# Editing a minibinder against ATPase P

The target is bacterial ATPase P, possibly a single domain of it.

Target sequence: MIRIDIPGYRTLNLQHLVLDYNGTLACDGQLISELIPPLRQLADNLTLHVITADTHGSAAQQLAAVSARLEVLEPNNQDVGKQRFIHQLGHDNCAAIGNGYNDHLMLRDAALGLAVIGPEAAATIALNAADTVCLSCYEALELLLRPTRLIATLRR

Starting binder sequence: QSEYRFENLSPEQQELIRRIAKKFAEASGMSPEFALNFLAKLYYVGLTEAELEEVVERAKEIQEEQNQ

A model of the two together, with the target as the first chain:
């Protein structure tokens, strides 16, 4: 668990980190290798969940490098599917990271929603739904590892 | 780029990565080219030999789960 006290905003008690795969952890279907060390560090204190609709690519095998649970979604209504998954985990104990249209409900409902612009761009609805916006997934993971930046951004 | 990083390794380090990448390709069903590139990236971001071997073991588990 990671506890982050943000004066005037809220106290976060994070147990889960929920991550979209394509556009967030991956570019062109390839896991961004620079994310692996911070993901391995976060796995010491959070349960990592990676959400994908695609089981036929290399995603599962590339995630062999990270202690993460793979959640495979039905291809229909992915936005609701991601939202439902966050609620099943206990959304008040989740951080979520995403970039796409189908992430907006998950980002809105998580205790901490982090939208990532990343190499595959970001949908504006995802940016509007999140609590903060990062220019890369690496920076989003670093906010969780070194929360001083997050506190400074969100505090009153 | 990951490819330039592999070529910059010592011959001994390259041999290590080739050996483990062969194990990963066998465990995962991924192509030898994919496996070499992937393991080289993991090495460059700081995974130790022991951690690379753990990745191979994890790949076996993932493949077994997919085959059920």
């Amino acid at each position: 668990m990671i506890r982050i006290d943000i004066p005037g905003y809220r106290t976060l008690n994070l147990q889960h980190l929920v991550l979209d795969y394509n556009g967030t952890l991956a570019c062109d279907g390839q896991l961004i290798s620079e994310l692996i060390p911070p993901l391995r560090q976060l796995a010491d204190n959070l349960t990592l969940h990676v959400i994908t609709a695609d089981t036929h690519g290399s995603a599962a095998q590339q995630l062999a490098a990270v202690s993460a649970r793979l959640e495979v979604l039905e291809p229909n209504n992915q936005d609701v599917g991601k939202q439902r998954f966050i609620h099943q985990l206990g959304h008040d104990n989740c951080a979520a990271i995403g970039n796409g249209y189908n992430d907006h409900l998950m980002l809105r409902d998580a205790a901490l929603g982090l939208a990532v612009i990343g190499p595959e761009a970001a949908a504006t609805i995802a940016l509007n739904a999140a609590d903060t916006v990062c220019l890369s997934c690496y920076e989003a993971l670093e906010l969780l590892l070194r929360p001083t930046r997050l506190i400074a951004t969100l505090r009153r | 780029q990951s490819e330039y990083r592999f070529e910059n390794l010592s011959p001994e380090q390259q041999e290590l990565i080739r050996r483990i990448a062969k194990k990963f390709a066998e465990a995962s069903g991924m192509s030898p080219e994919f496996a070499l590139n992937f393991l080289a990236k993991l090495y460059y971001v700081g995974l130790t030999e022991a951690e690379l071997e753990e990745v191979v073991e994890r790949a076996k588990e993932i493949q077994e789960e997919q085959n059920q």

Every structure and binding effect described here is computed, not measured.

## Binder helices 3 and 4

With L39M and E53L, the binder is predicted to hold the target about as tightly as the starting design. Neither position, in helix 3 and helix 4 respectively, makes steady contact before or after, which probably explains the tolerance. The starting design remains the template, the best version so far and the base for further edits.

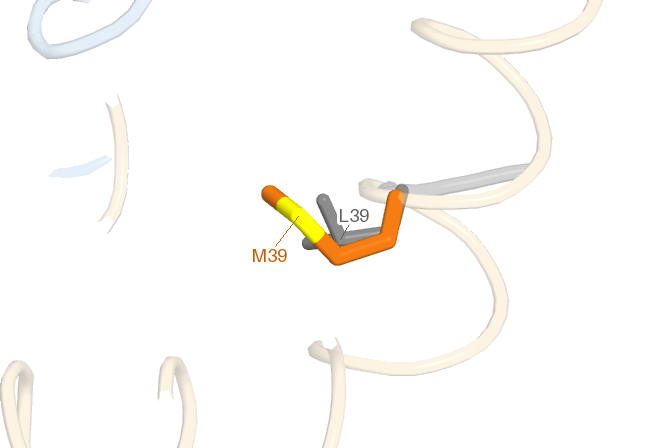
L39M, with no target residue near enough to draw; close-ups show old side chains in gray, new ones in orange and target residues in blue. Each close-up shows one of several predicted models, with close polar atoms joined by dashes; the text counts only contacts that most of the models share.

K41D and K60R bring a predicted affinity gain. In helix 3, K41 rests against target S33, which the shorter D41 only grazes. Binder R5 gains a hydrogen bond to that serine, while binder F34 leaves target S58. Removing a positive charge may help R5 approach, although a contribution from the non-contacting R60 cannot be excluded. This design becomes the template.

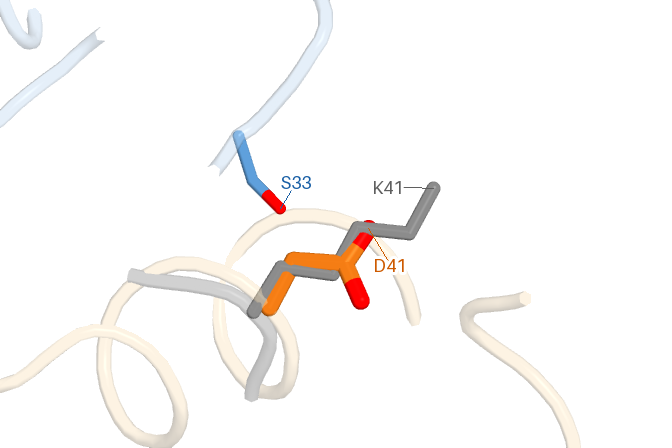
K41D beside target S33.

For E51R and R58M, the computed verdict is a large loss. In the template's helix 4, E51 forms a salt bridge with target R40 and R58 lies against target A64. The variant has no reliable binding pose, though placing arginine opposite arginine is a plausible cause. Neither edit is kept.

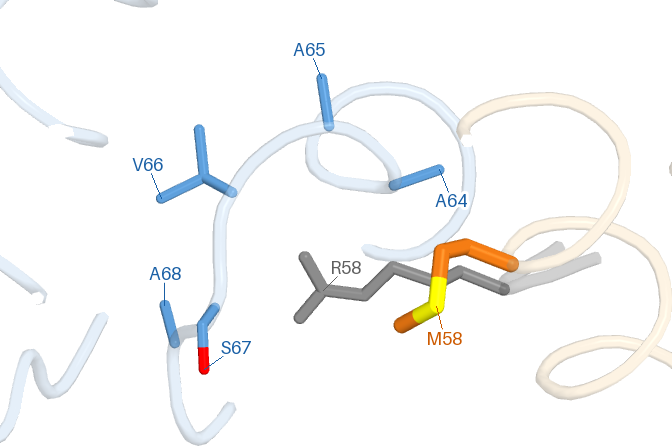
R58M near target residues A64 to A68.

## Around target Q61 and S33

A binder carrying F24L and V45L is predicted to bind more loosely. In helix 2, L24 loses the phenylalanine's contact with target Q61; in helix 3, L45 still meets target S33, E34 and P37. Binder R58 gains a hydrogen bond to the target A64 backbone, but R5, M30 and I62 each lose a contact, suggesting a subtly altered fit. The template stands.

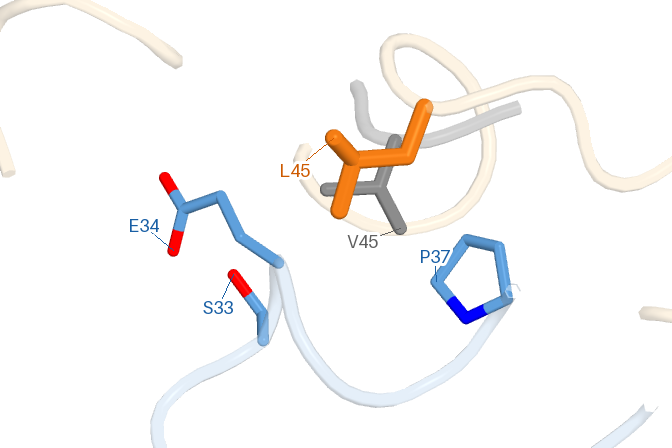
V45L against target S33, E34 and P37.

S28L and M30H lead to a steep predicted drop in affinity. L28, in helix 2, still touches target Q61. In the following loop, H30 keeps the methionine's contact with target S58 but loses Q61, as does binder I62. A bulkier leucine or a rigid ring may disturb the packing around this glutamine. Both edits are dropped.

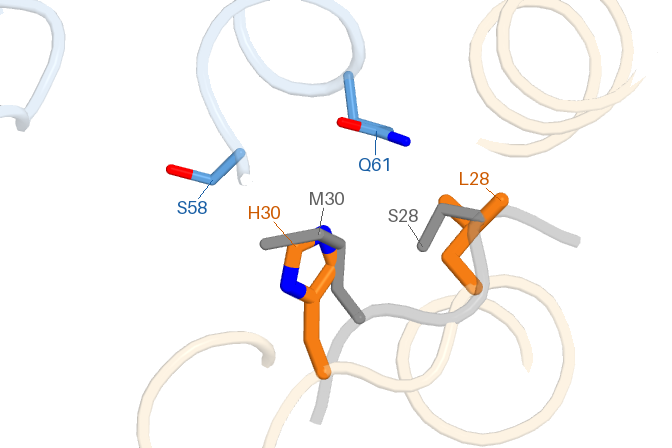
M30H and S28L beside target S58 and Q61.

The prediction for R5E and V45Q is a loss, so the template stays. R5, in helix 1, hydrogen-bonds to target S33 and forms a salt bridge with target E34; glutamate does neither and shares E34's charge. Q45 keeps the valine's partners, although a polar amide may suit the ring of target P37 less well.

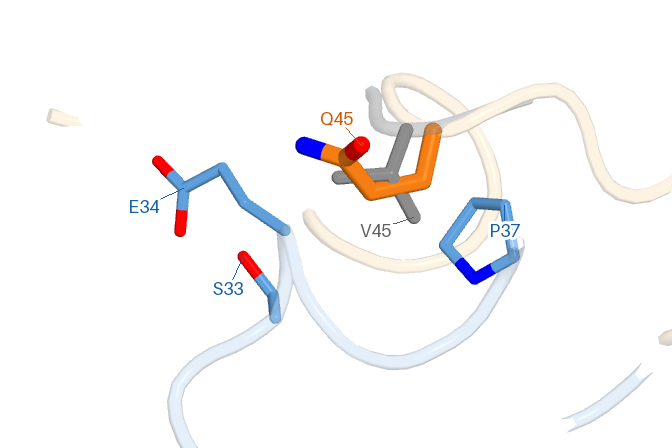
V45Q against target S33, E34 and P37.

## The target R40 region and its neighbors

With F38H and L47W, modelled binding is much weaker. In the template, F38 of helix 3 sits against target Q62, and loop residue L47 brushes target I36 and R40. No dependable pose emerges, so contacts cannot tell us whether the more polar histidine or the bulky tryptophan is responsible. Neither carries forward.

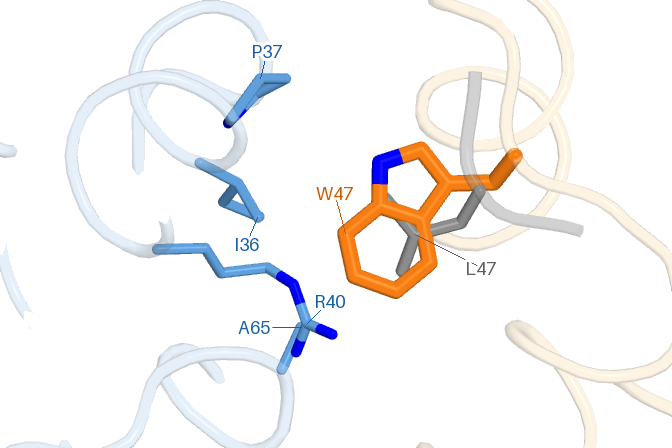
L47W near target I36, P37, R40 and A65.

E54Q and R58L bring a large predicted affinity loss and are set aside. Beforehand, these helix 4 residues have modest roles: E54 skims target R40 and R58 rests on target A64. The variant yields no trustworthy pose. Losing a negative charge near R40 could matter, as could losing the arginine's long reach.

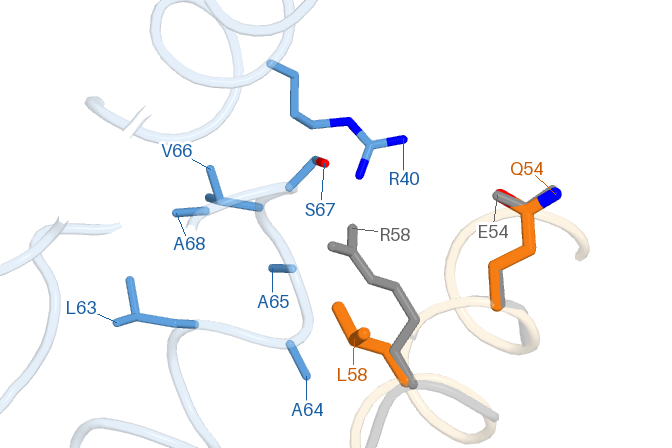
R58L and E54Q laid onto the template's pose, near target R40 and residues L63 to A68.

For F34N and E51R, the computed result is a heavy loss. N34, in helix 3, gives up the phenylalanine's packing on target Q62, and binder M30 loses target S58 and Q61. R51 puts a positive charge beside target R40, replacing a salt bridge with likely repulsion. Both designs containing E51R fare badly, though neither isolates it. The template is unchanged.

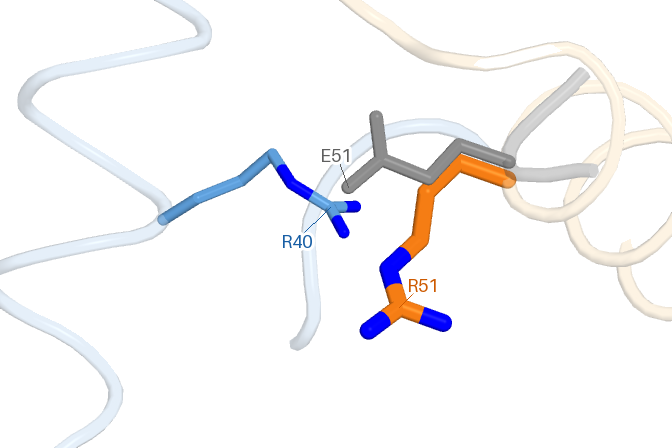
E51R beside target R40.

R5Y and L47D are expected to loosen binding greatly. Y5 loses the arginine's bonds to target S33 and E34. D47 forms a salt bridge with target R40, but binder E51 loses its own. The new bridge thus appears only to replace an existing one, while costing a hydrophobic side chain. Both edits are discarded.

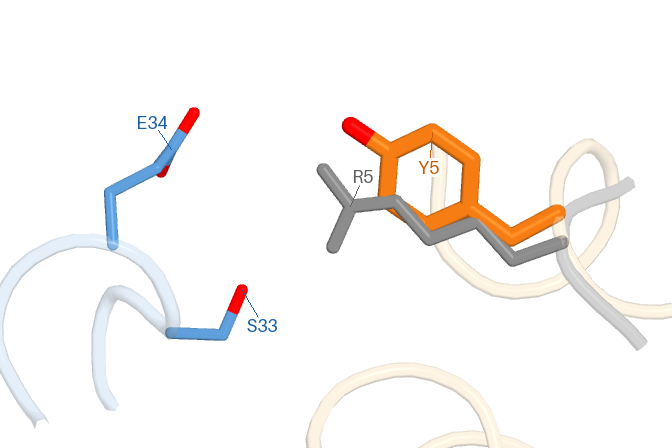
R5Y near target S33 and E34.

## Helix 4 and the stretch from target G57 to A64

M30K and R58E give a sharp predicted fall in affinity and are not kept. They place new charges where M30 meets target S58 and Q61 and where R58 meets target A64, all uncharged partners. No reliable pose results, as with both earlier R58 replacements. That suggests the arginine matters beyond its visible packing, though it never changes alone.

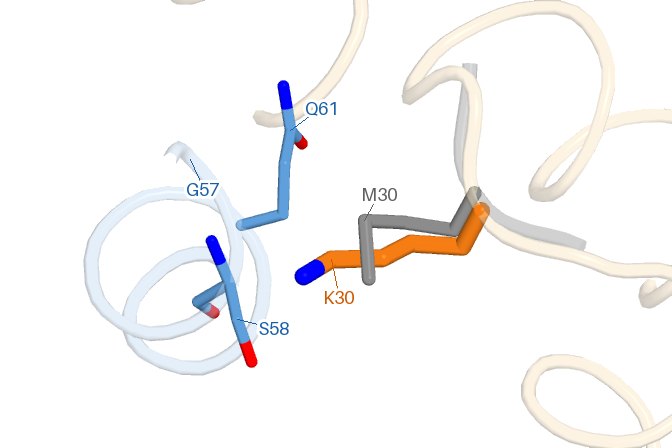
M30K laid onto the template's pose, near target G57, S58 and Q61.

The computed verdict on A59G and Q66L is a gain. A59 only brushes target Q61 and A64, whereas G59 hydrogen-bonds to Q61 through its backbone. Glycine usually destabilizes a helix, but removing the methyl group may allow a closer approach here. Further along helix 4, L66 settles against target G57, which glutamine only grazes. This design becomes the template.

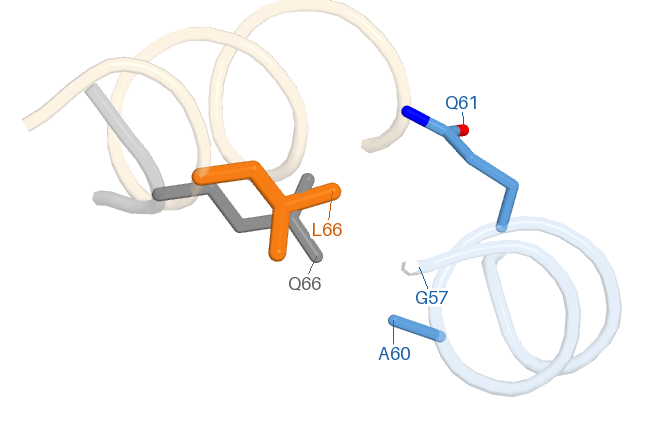
Q66L near target G57, A60 and Q61.

With Q13E and E53L, predicted binding is about the same as the template's. These positions, in helices 2 and 4, lack steady target contacts in either form, so their changes in charge apparently matter little. The template stays.

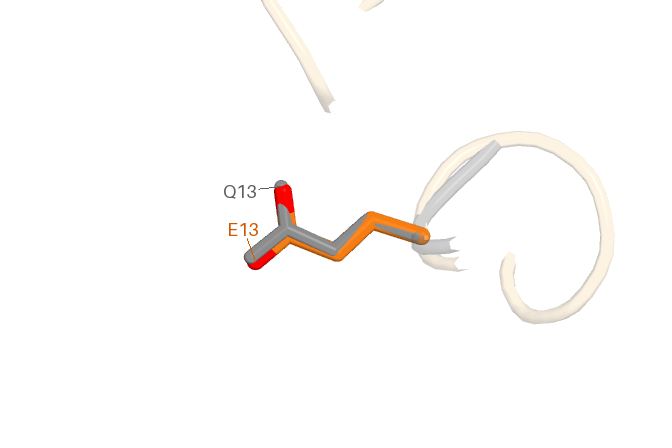
Q13E, with no target residue near enough to draw.

D41K and G59A cause a large predicted affinity loss. A59 lacks the backbone hydrogen bond to target Q61. With K41 restored, binder R5 loses target S33 and E34, and binder L42 loses target I36, although F34 regains target S58. Each reversal undoes an interaction gained earlier, but their shares of the loss cannot be separated. D41 and G59 stay.

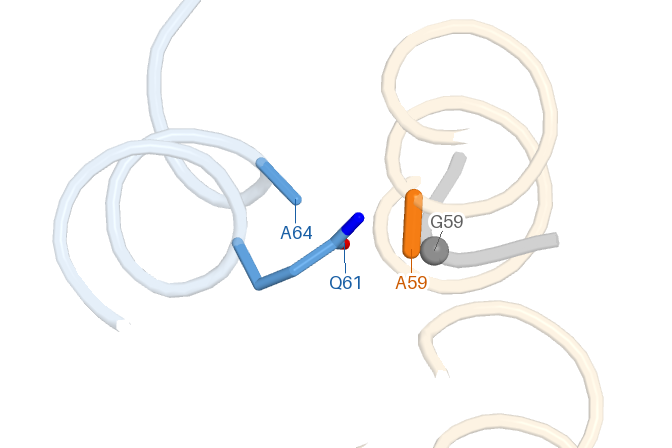
G59A beside target Q61 and A64.

## Helix 3 and its flanking loops

For M30V and V45I, the prediction is a loss. V30 touches target S58 as well as Q61, while I45 keeps target P37 but trades S33 for I36. Binder F24, F34 and R58 gain contacts, yet R5 loses both polar bonds and D41 leaves target S33. Extra contacts elsewhere apparently do not compensate, and the template holds.

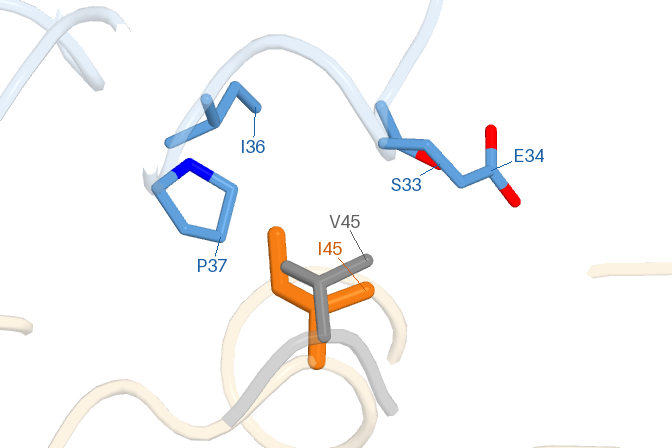
V45I among target S33, E34, I36 and P37.

A binder with F38H and L66Q is predicted to bind much like the template, which is retained. H38 preserves the packing on target Q62. Q66 only skims target H56, G57 and A60, and binder Q63 loses its hydrogen bond to target Q61. Unless the edits offset each other, this points to L47W as the culprit in the earlier F38H design, and to G59 as the more important half of A59G and Q66L.

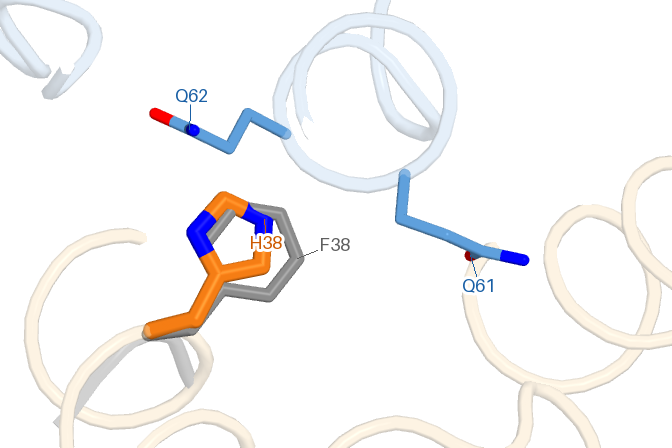
F38H beside target Q61 and Q62.

L42Y and Q63T bring a severe predicted affinity loss. Y42 keeps the leucine's contacts with target I36 and A65 and adds hydrogen bonds to the backbone of target Q62 and A65; T63 still bonds to target Q61. However, the pose shifts and binder L47 leaves target R40. The larger ring may push the partners out of register despite its new bonds. Neither edit is kept.

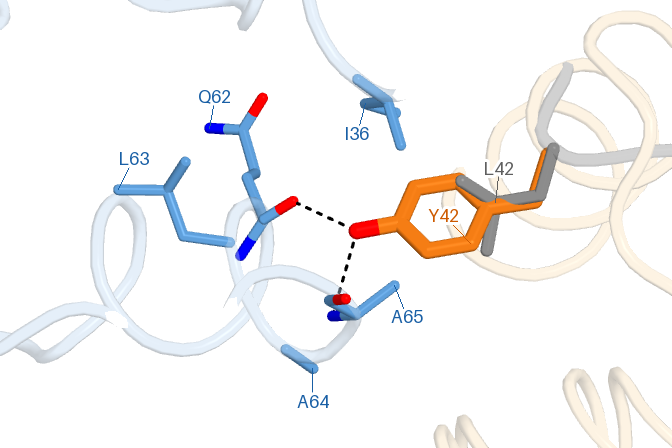
L42Y near target I36 and residues Q62 to A65.

For R5M and L47F, the computed outcome is a loss, and both are dropped. Methionine cannot supply the arginine's bonds to target S33 and E34. F47 reaches target I36 and A65 as well as R40, but binder L42 loses I36 and L66 loses target G57. The ring may be displacing existing packing more than adding to it.

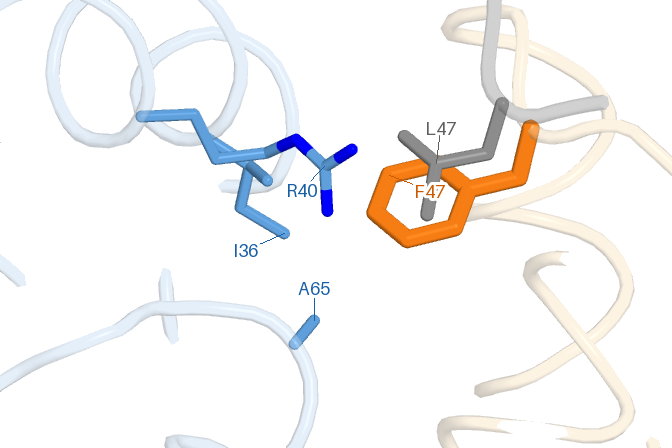
L47F against target I36, R40 and A65.

## What the predictions favor

The best design carries K41D, A59G, K60R and Q66L. It has a confidently modelled interface and is predicted to bind far better than the starting design.

Final binder sequence: QSEYRFENLSPEQQELIRRIAKKFAEASGMSPEFALNFLADLYYVGLTEAELEEVVERGREIQEELNQ

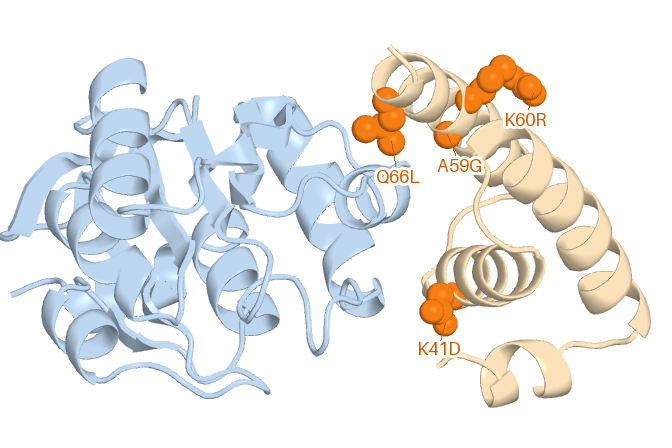
The final complex, with the target in pale blue, the binder in pale orange and side chains that differ from the start as orange spheres.

Because the edits come in pairs, the preferences at individual positions are inferences. The predictions favor complementary charges at two sites: binder R5 reaching target S33 and E34, apparently helped by aspartate at binder position 41, and binder E51 facing target R40. Between them, binder L42, V45 and L47 cover target I36, P37, R40 and A65 with modest aliphatic side chains.

Target Q61 is the other focus, with packing from binder S28, M30 and I62 and hydrogen bonds from Q63 and the G59 backbone. Binder F34 and F38 lie against target Q62, and R58 is best kept against target A64. Histidine at binder position 38 and glutamine at 66 appear tolerable together, and the non-contacting positions 13, 39 and 53 accept the changes tried.

On the binder, the predictions argue against positive charge at 41 or 51, replacing R5, M30 or R58, and adding bulk at 28, 42, 45, 47 or 59. Above all, they discourage gaining a new contact at the cost of those already holding the binder in place.